# A nanobody against an Actinoplanes DNA ligase

The target was an ATP-dependent DNA ligase from Actinoplanes nipponensis, possibly just one domain of the full protein.

Target sequence: MPMDAAPGPAFVLHDHRKPRPHFDLRLEQDGVLRSWALPRGLPTDPARNRLAIAVPDHALDHLTYTDADKFIADIGWWQEEDSNERRLLFTLHGRVAARRYALIHTDGTSWLAHLTKDQPAA

The site combined a helical stretch (L60, D61, L63 and T64), strand residues including A10, E28, I75 and W77, and loops that included the N-terminal segment and R95. The binder was a 114-residue nanobody, numbered sequentially along its chain rather than by an antibody convention.

Starting nanobody: DVQLQESGGGLVQAGGSLRLSCAASGSISSFAAMGWWRQAPGKEREFVARIFKVGVIQLADSVKGRFTISIDSAENTLALQMNRLKPEDTAVYYCFAIKKKQYWGQGTQVTVSS

Predicted complex (target, then binder):
């Protein structure tokens, strides 16, 4: 095999109107889009975590999928900083900015999305 | 299955230019993204550039201002215009495309002499 996965796996943040307004974060990992629904979107304040709900994986062509109720809020590549069975620390490199987050598994399909205090240089 | 074929590699002196092309089987408008990697001898693979179907372009910091990525829908090709080439740009350059999975070309050699 001459090639592994791309060194910058892709991500998309969808702005999704159904069944209720929310966002979907999708991270390319192991040939699929690992996905979470975010009822309030990604956190903007390190002091205020937000709910993330794990949902089924999507095929990679969903990276650019749009329709009347689903729009791309951000897209780019992501970098895993650290992980274990309960926690994924990562940086999203989007259209205009890089932001570092943690996703922390709490119970069942429930996770918390946390904006880290330390952020990559602009 | 998608097949990708690079062309346009070769030997060029420092400061020169090359244009790489990647031809795809099937319509490239169906891909979520396309791009280029490179690997120099004895080094890990390095991301070079990616263009998403929606038009977002990402370039590695080491090539910003020198390389341009583009899609020619009429020719069904991905291109990488490489200007002001430096010896450290010497590498095998690989085209990649994303659809349901990732597809890779066989690579084309670029050699930049001092």
């Amino acid at each position: 095999m001459p090639m592994d996965a791309a060194p910058g796996p892709a991500f998309v943040l969808h702005d999704h109107r159904k069944p209720r307004p929310h966002f979907d974060l999708r991270l390319e990992q192991d040939g699929v889009l690992r996905s979470w629904a975010l009822p309030r979107g990604l956190p903007t304040d390190p002091a205020r975590n937000r709910l993330a709900i794990a949902v089924p994986d999507h095929a990679l062509d969903h990276l650019t999928y749009t329709d009347a109720d689903k729009f791309i809020a951000d897209i780019g590549w992501w970098q895993e900083e650290d992980s274990n069975e309960r926690r994924l620390l990562f940086t999203l490199h989007g259209r205009v900015a890089a932001r570092r987050y943690a996703l922390i598994h709490t119970d069942g399909t429930s996770w918390l999305a946390h904006l880290t205090k330390d952020q990559p240089a602009a | 299955d998608v097949q990708l074929q690079e062309s346009g590699g070769g030997l060029v002196q420092a400061g020169g230019s090359l244009r790489l092309s990647c031809a795809a089987s099937g319509s490239i408008s169906s891909f979520a993204a396309m791009g280029w990697w490179r690997q120099a001898p004895g080094k890990e693979r390095e991301f070079v550039a990616r263009i998403f179907k929606v038009g977002v372009i990402q370039l590695a910091d080491s090539v910003k201002g020198r390389f341009t990525i583009s899609i020619d829908s009429a020719e069904n090709t991905l291109a990488l215009q490489m200007n002001r080439l430096k010896p450290e740009d010497t590498a095998v350059y690989y085209c990649f495309a994303i659809k349901k999975k990732q597809y890779w070309g066989q690579g084309t050699q670029v050699t930049v002499s001092s």

All structures and outcomes here were computed rather than measured, so every statement about binding is a prediction. Each variant was built on the best design so far, the baseline, and compared with it.

## CDR2 at the target's strands

The first variant paired R50K with F52P, and its predicted effect on binding was strongly unfavorable. In the baseline, the nanobody's R50 hydrogen-bonded to the backbone of target G8, while F52 lay against target A10, I75 and G76. Lysine is shorter than arginine, and proline gives up the aromatic ring and constrains the backbone. The variant had no reliable pose, and the two effects could not be separated.

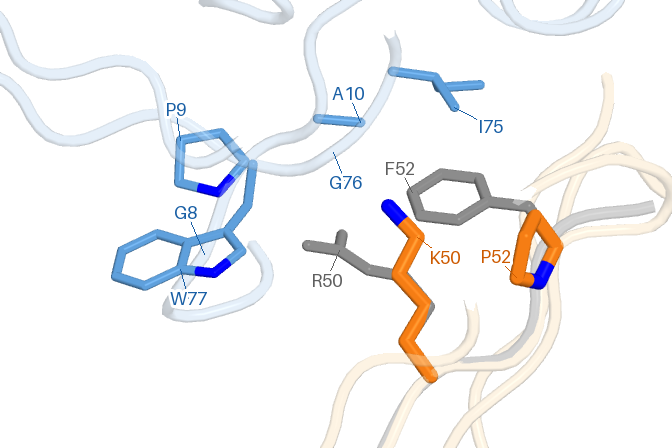
R50K and F52P laid onto the earlier pose near target G8, A10, I75 and G76, with old side chains gray, new ones orange and target residues blue. In every panel, a dashed line is a polar contact in that particular model; the discussion ignores those that don't recur across predictions.

Next came R50Q, which was predicted to hurt binding. Glutamine can donate hydrogen bonds, but it is shorter and uncharged, and may not have reached the backbone of target G8 as arginine did. That remained an inference, because the complex could not be modeled with confidence.

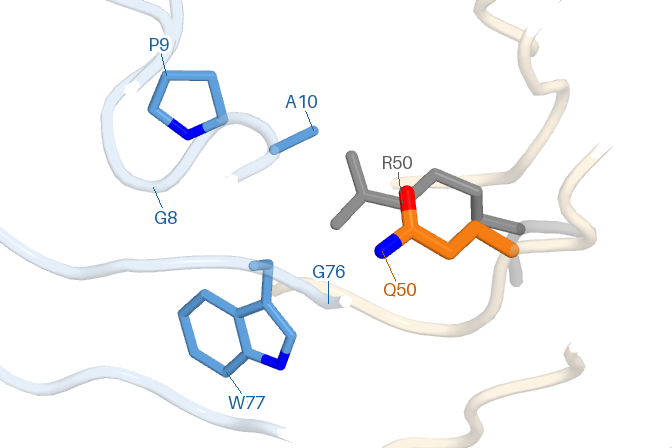
R50Q beside target G8, P9 and A10.

## CDR1 and CDR3 at the helical stretch

Under A32F, predicted affinity fell sharply. The methyl group of A32, in CDR1, had rested against target T64. No dependable pose emerged with phenylalanine, and the simplest reading was that a space suited to a methyl could not accept a ring.

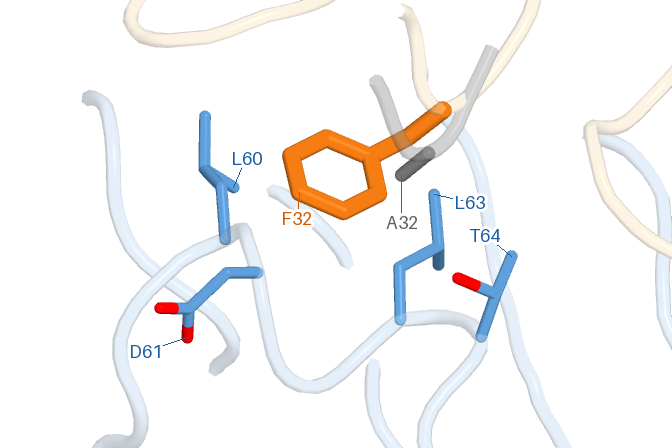
A32F with target L60, D61, L63 and T64.

For I98F, the computed effect on binding was also very unfavorable. I98, in CDR3, had made a nonpolar contact with target L60, and the variant could not be placed convincingly. Phenylalanine is just as much a hydrophobic residue, so its size and flat shape were the likelier problem.

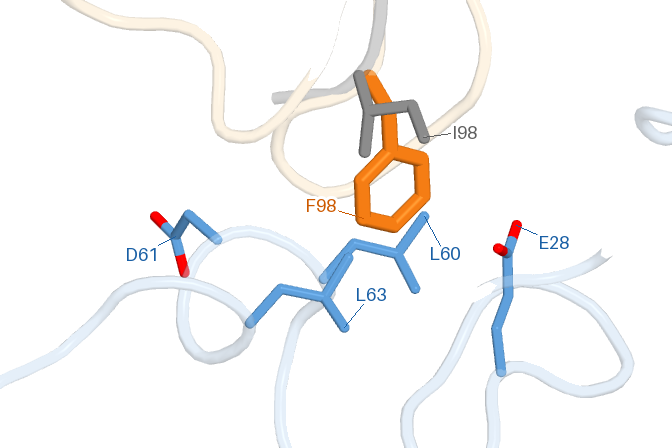
I98F laid onto the earlier pose near target L60 and L63.

## The flanks of CDR2

Consider V54E, which was expected to weaken binding. V54 had touched target T64, and the glutamate variant's pose was uncertain. A charged carboxylate is costly to draw out of water, which may have made it a poor substitute for a small nonpolar contact.

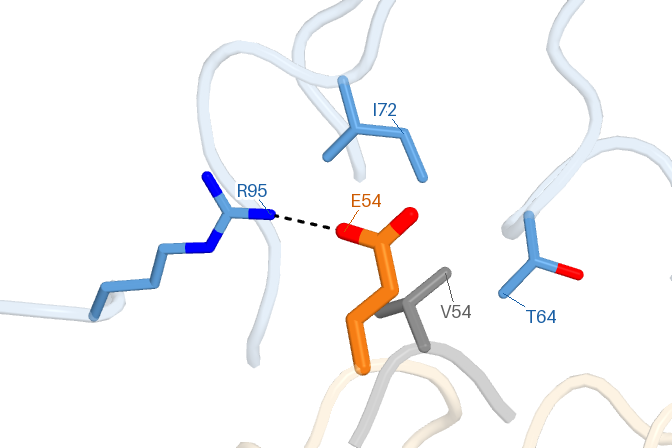
V54E among target T64, I72 and R95.

With Q58F, predicted affinity moved upward. The nanobody's glutamine had leaned on target W77 alone, whereas phenylalanine covered G76, W77 and G94. An aromatic ring plausibly suited this surface, since tryptophan offers a broad nonpolar face and glycines let a ring approach the backbone closely. Elsewhere, the nanobody's I98 picked up target L63. Q58F was carried forward into the new baseline.

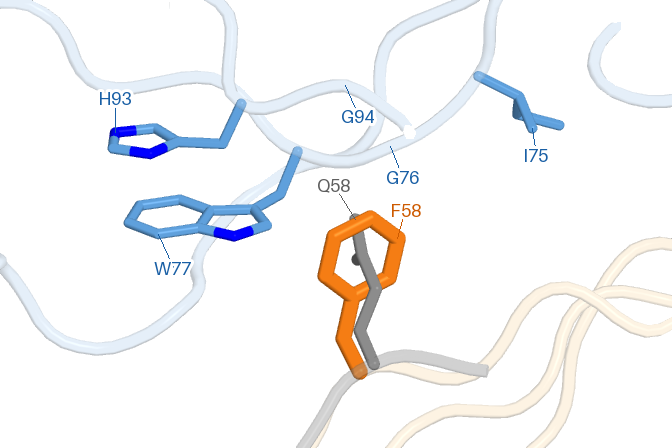
Q58F with target G76, W77 and G94.

## Across the helical stretch and neighboring strands

The modeled effect of K99E on binding was essentially nil, and the baseline stayed. This CDR3 residue met target D61 through a backbone-to-backbone hydrogen bond, which glutamate preserved. Tolerance of a charge reversal beside an aspartate suggested that the side chain contributed little.

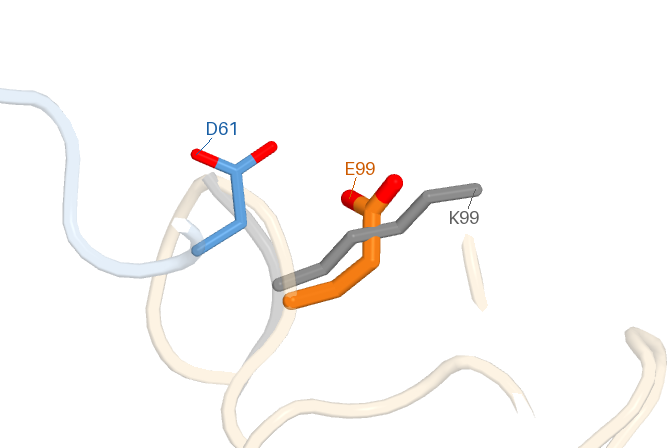
K99E beside target D61.

Then came F52T, predicted to hurt binding badly. Threonine is small and partly polar, and probably could not span target A10, I75 and G76 as the ring had. There was no trustworthy pose in which to check this.

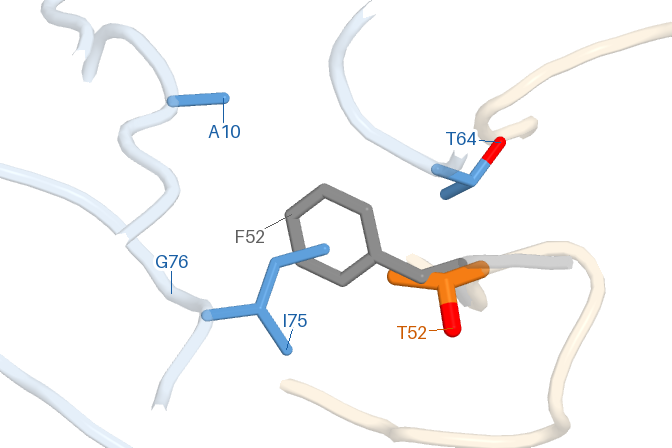
F52T laid onto the earlier pose near target A10, I75 and G76.

Under A32G, computed affinity dropped. Without its methyl, the nanobody residue only grazed target T64. Its F52 gained a contact with target L63, but its K100 lost a backbone hydrogen bond to target L60. Taken with A32F, this suggested a snug fit at position 32, with phenylalanine too large and glycine too small or too flexible.

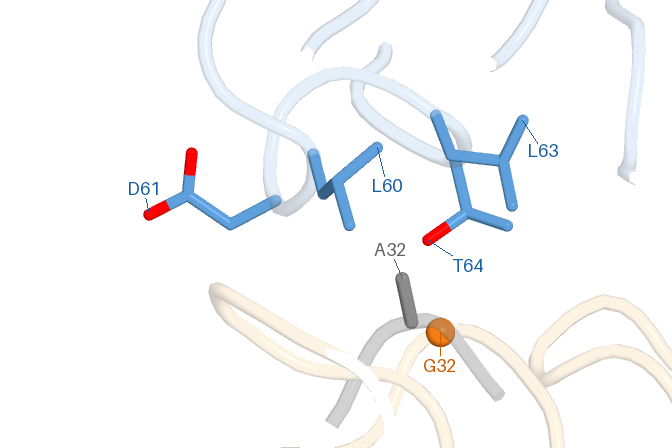
A32G with target L60, D61, L63 and T64.

The prediction for F52V was a large loss of binding. Valine is fully nonpolar, yet like threonine it yielded no credible pose. Hydrophobicity alone was apparently insufficient, and the patch formed by target A10, I75 and G76 seemed to need the reach and breadth of the ring.

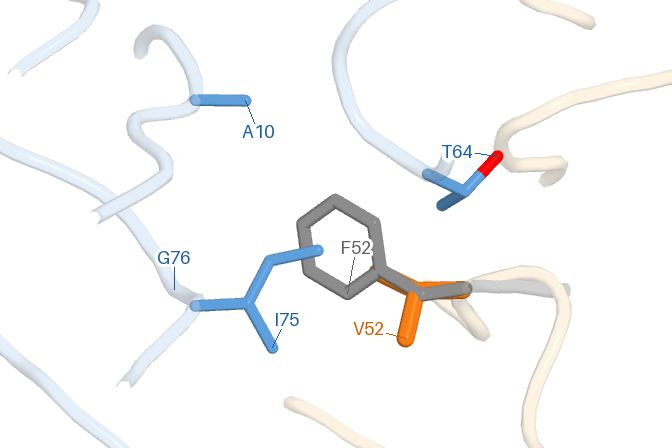
F52V laid onto the earlier pose near target A10, I75 and G76.

Take I98D, which was expected to damage binding severely. In this baseline the isoleucine sat against target L60 and L63, so aspartate would have put a charge against leucines, with acidic target E28 nearby. The variant's placement was unresolved, but together with I98F it suggested that both nonpolar character and shape mattered here.

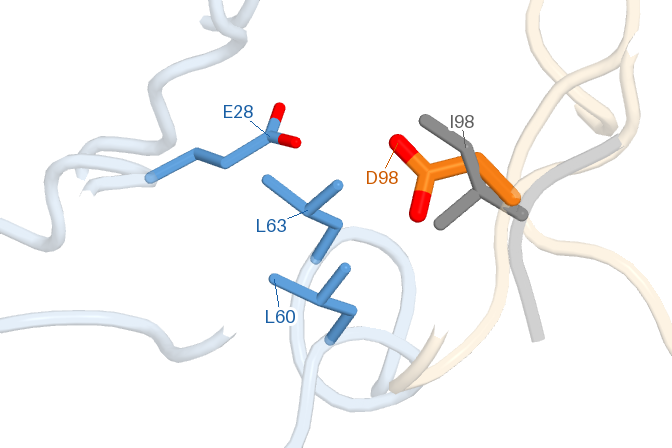
I98D laid onto the earlier pose near target E28, L60 and L63.

With F31L and F58Q together, predicted affinity declined. Position 31 of the nanobody had no persistent target contact as either residue. Restoring glutamine at 58 gave up target G76 and G94 and left only W77. That reversal of the earlier gain was the likely cause, although an indirect effect of F31L could not be excluded.

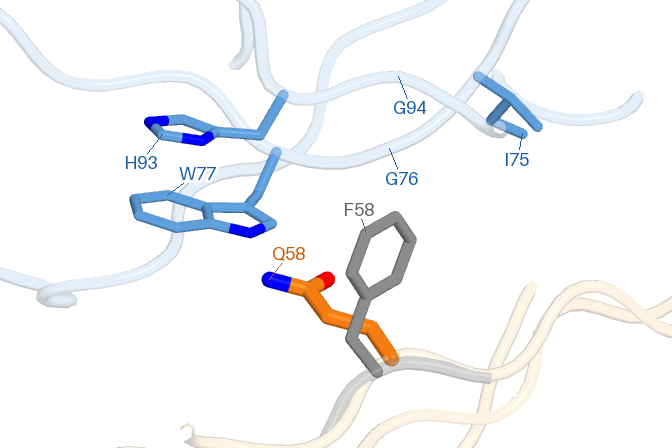
F58Q with target G76, W77 and G94.

For K53N with V56L, the modeled effect on binding was strongly unfavorable. Asparagine kept the lysine's contact with target T64 and added a hydrogen bond to it, while leucine touched target I75 and R95 just as valine had. These contacts did not explain the loss, and neither replacement was tested alone.

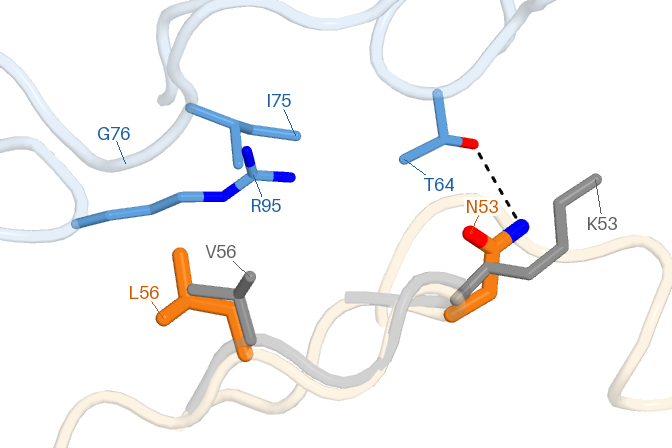
K53N and V56L with target T64, I75 and R95.

## CDR3 and its neighbors around target D61 and E28

Now consider K99H, which was predicted to leave binding about the same and was not kept. The backbone hydrogen bond to target D61 survived, although the nanobody's A32 slipped off target T64. Again the side chain at 99 seemed to matter little.

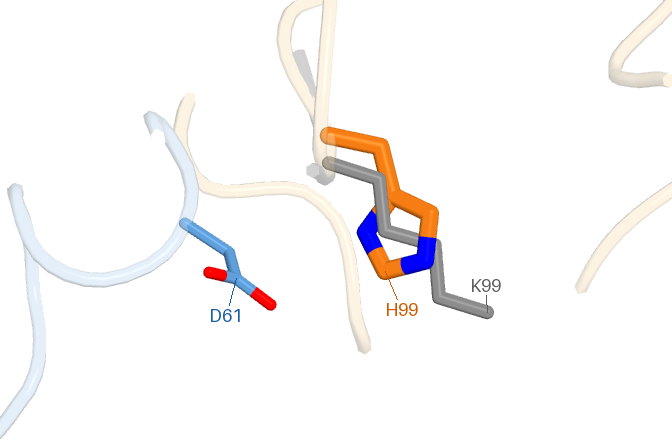
K99H beside target D61.

Under K99G and Q102Y, predicted affinity rose sharply. Glycine retained the backbone bond to target D61. Tyrosine hydrogen-bonded to target E28, as glutamine had, and also laid its ring against target E28 and L60. The gain came even though the nanobody's I98 lost target L63 and its K100 lost the backbone bond to target L60.

Tyrosine was an attractive explanation, since it offers a hydroxyl for a carboxylate and a ring for a leucine, but the replacements arrived together and the gain belonged to the pair. Both joined F58 in the baseline.

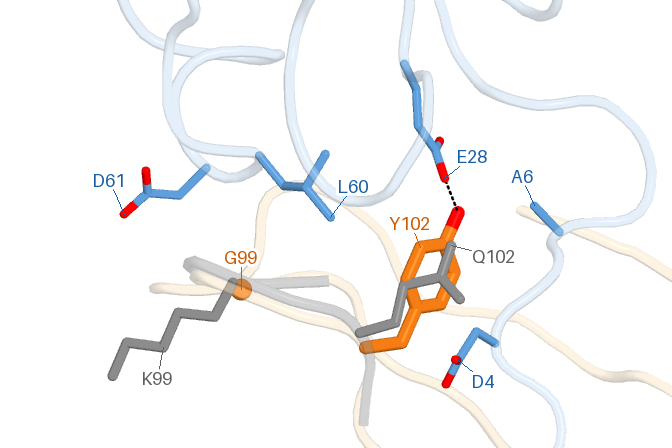
K99G and Q102Y with target E28, L60 and D61.

The computed effect of K100E on binding was negligible, so lysine stayed. It had formed a salt bridge with target D61, whereas glutamate merely brushed target L60 and D61. The salt bridge was apparently worth little, perhaps because water competed for both charges.

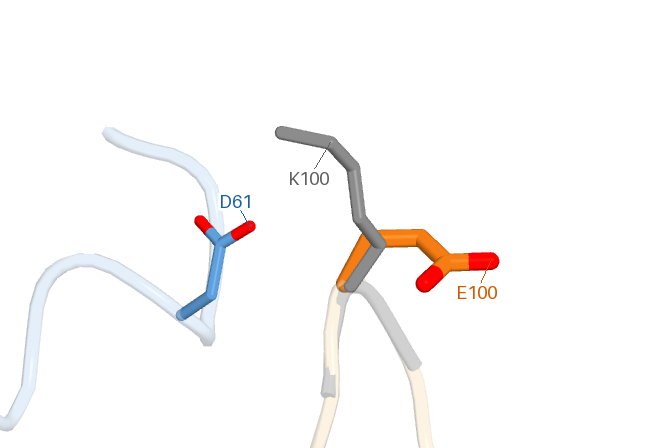
K100E beside target D61.

Next were A32S and Y102F, together predicted to hurt binding greatly. By now the nanobody's A32 touched target D61, L63 and T64; serine lost D61 but added a hydrogen bond to T64. Phenylalanine at 102 still lay against target E28 but, lacking a hydroxyl, could not hydrogen-bond to it, and it also lost target L60. Either the missing hydroxyl or a polar group in the tight space at 32 could have been responsible.

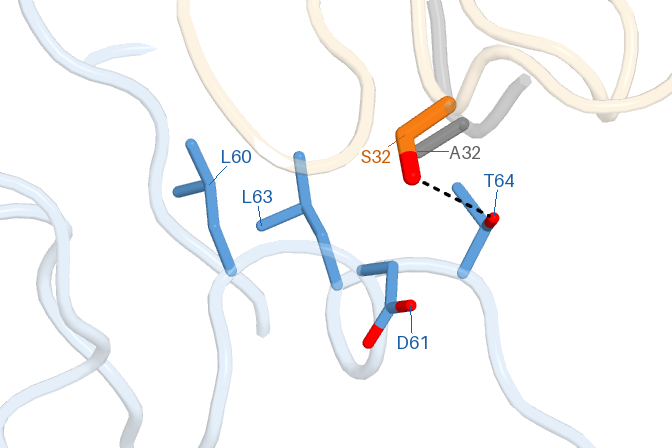
A32S with target L60, D61, L63 and T64.

With G99S and Y102L, expected affinity moved downward. Serine kept the backbone bond to target D61, but leucine made no hydrogen bond and scarcely reached target E28 and L60. New contacts from the nanobody's F58 to target I75 and G94, and from its I98 to target L63, did not compensate. Given the tolerance of position 99, losing tyrosine was the more probable cause, though it was not isolated.

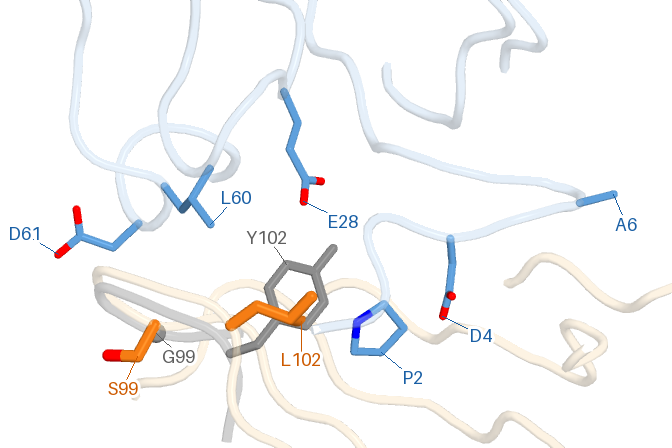
G99S and Y102L with target E28, L60 and D61.

For G99R, the predicted effect on binding was neutral, and glycine remained. Arginine made the same backbone hydrogen bond to target D61. That such different residues were interchangeable argued against a special role for glycine, and indirectly supported tyrosine as the main source of the pair's earlier gain.

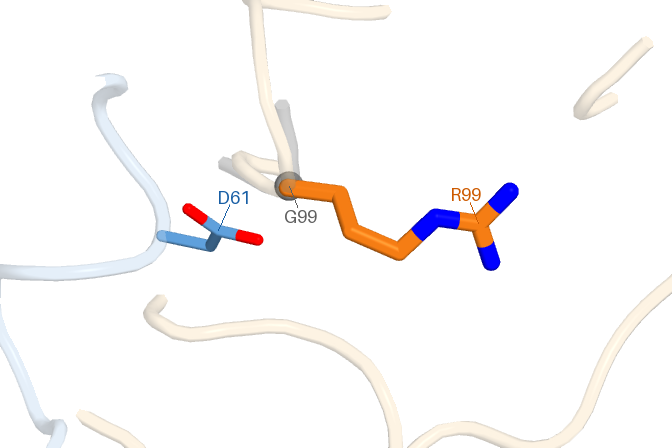
G99R beside target D61.

## The whole interface

The best design carried Q58F, K99G and Q102Y. It was predicted to bind far better than the starting nanobody, and its interface was modeled with confidence.

Final nanobody: DVQLQESGGGLVQAGGSLRLSCAASGSISSFAAMGWWRQAPGKEREFVARIFKVGVIFLADSVKGRFTISIDSAENTLALQMNRLKPEDTAVYYCFAIGKKYYWGQGTQVTVSS

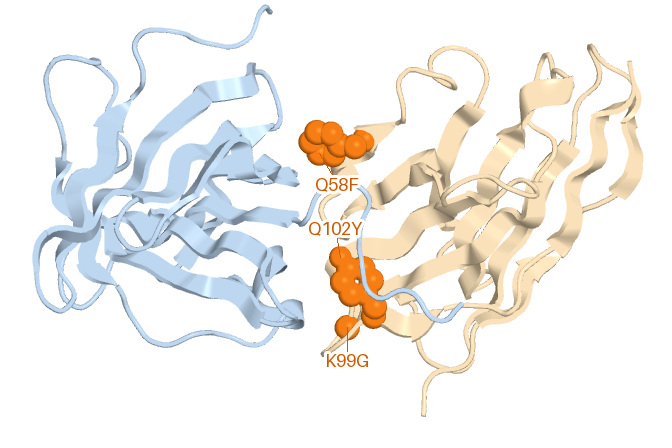
The final complex, with the target pale blue, the nanobody pale orange and side chains that differ from the start shown as orange spheres.

The predictions favored aromatic side chains at three nanobody positions: phenylalanine at 52 over target A10, I75 and G76, phenylalanine at 58 against target G76 and W77, and tyrosine at 102, hydrogen-bonded to target E28 and resting on target L60. The case for tyrosine came only from paired replacements. Against the helical stretch, they favored a close nonpolar fit, with alanine at 32 and isoleucine at 98. Arginine was preferred at 50, where it reached the backbone of target G8.

The nanobody's framework residues R45 and F47 touched target M3 and P7 but were never varied. Position 99 supplied a backbone hydrogen bond to target D61 with every side chain tried, and the salt bridge from position 100 appeared dispensable.

The predictions argued against shrinking the rings at 52 or 58, putting a ring at 32 or 98, removing the methyl at 32, and placing an acid at 54 or 98. They also disfavored K53N combined with V56L, and both variants that replaced the tyrosine at 102. Overall, they favored side chains shaped to the target's nonpolar patches, and an extra hydrogen bond was no guarantee of better modeled binding.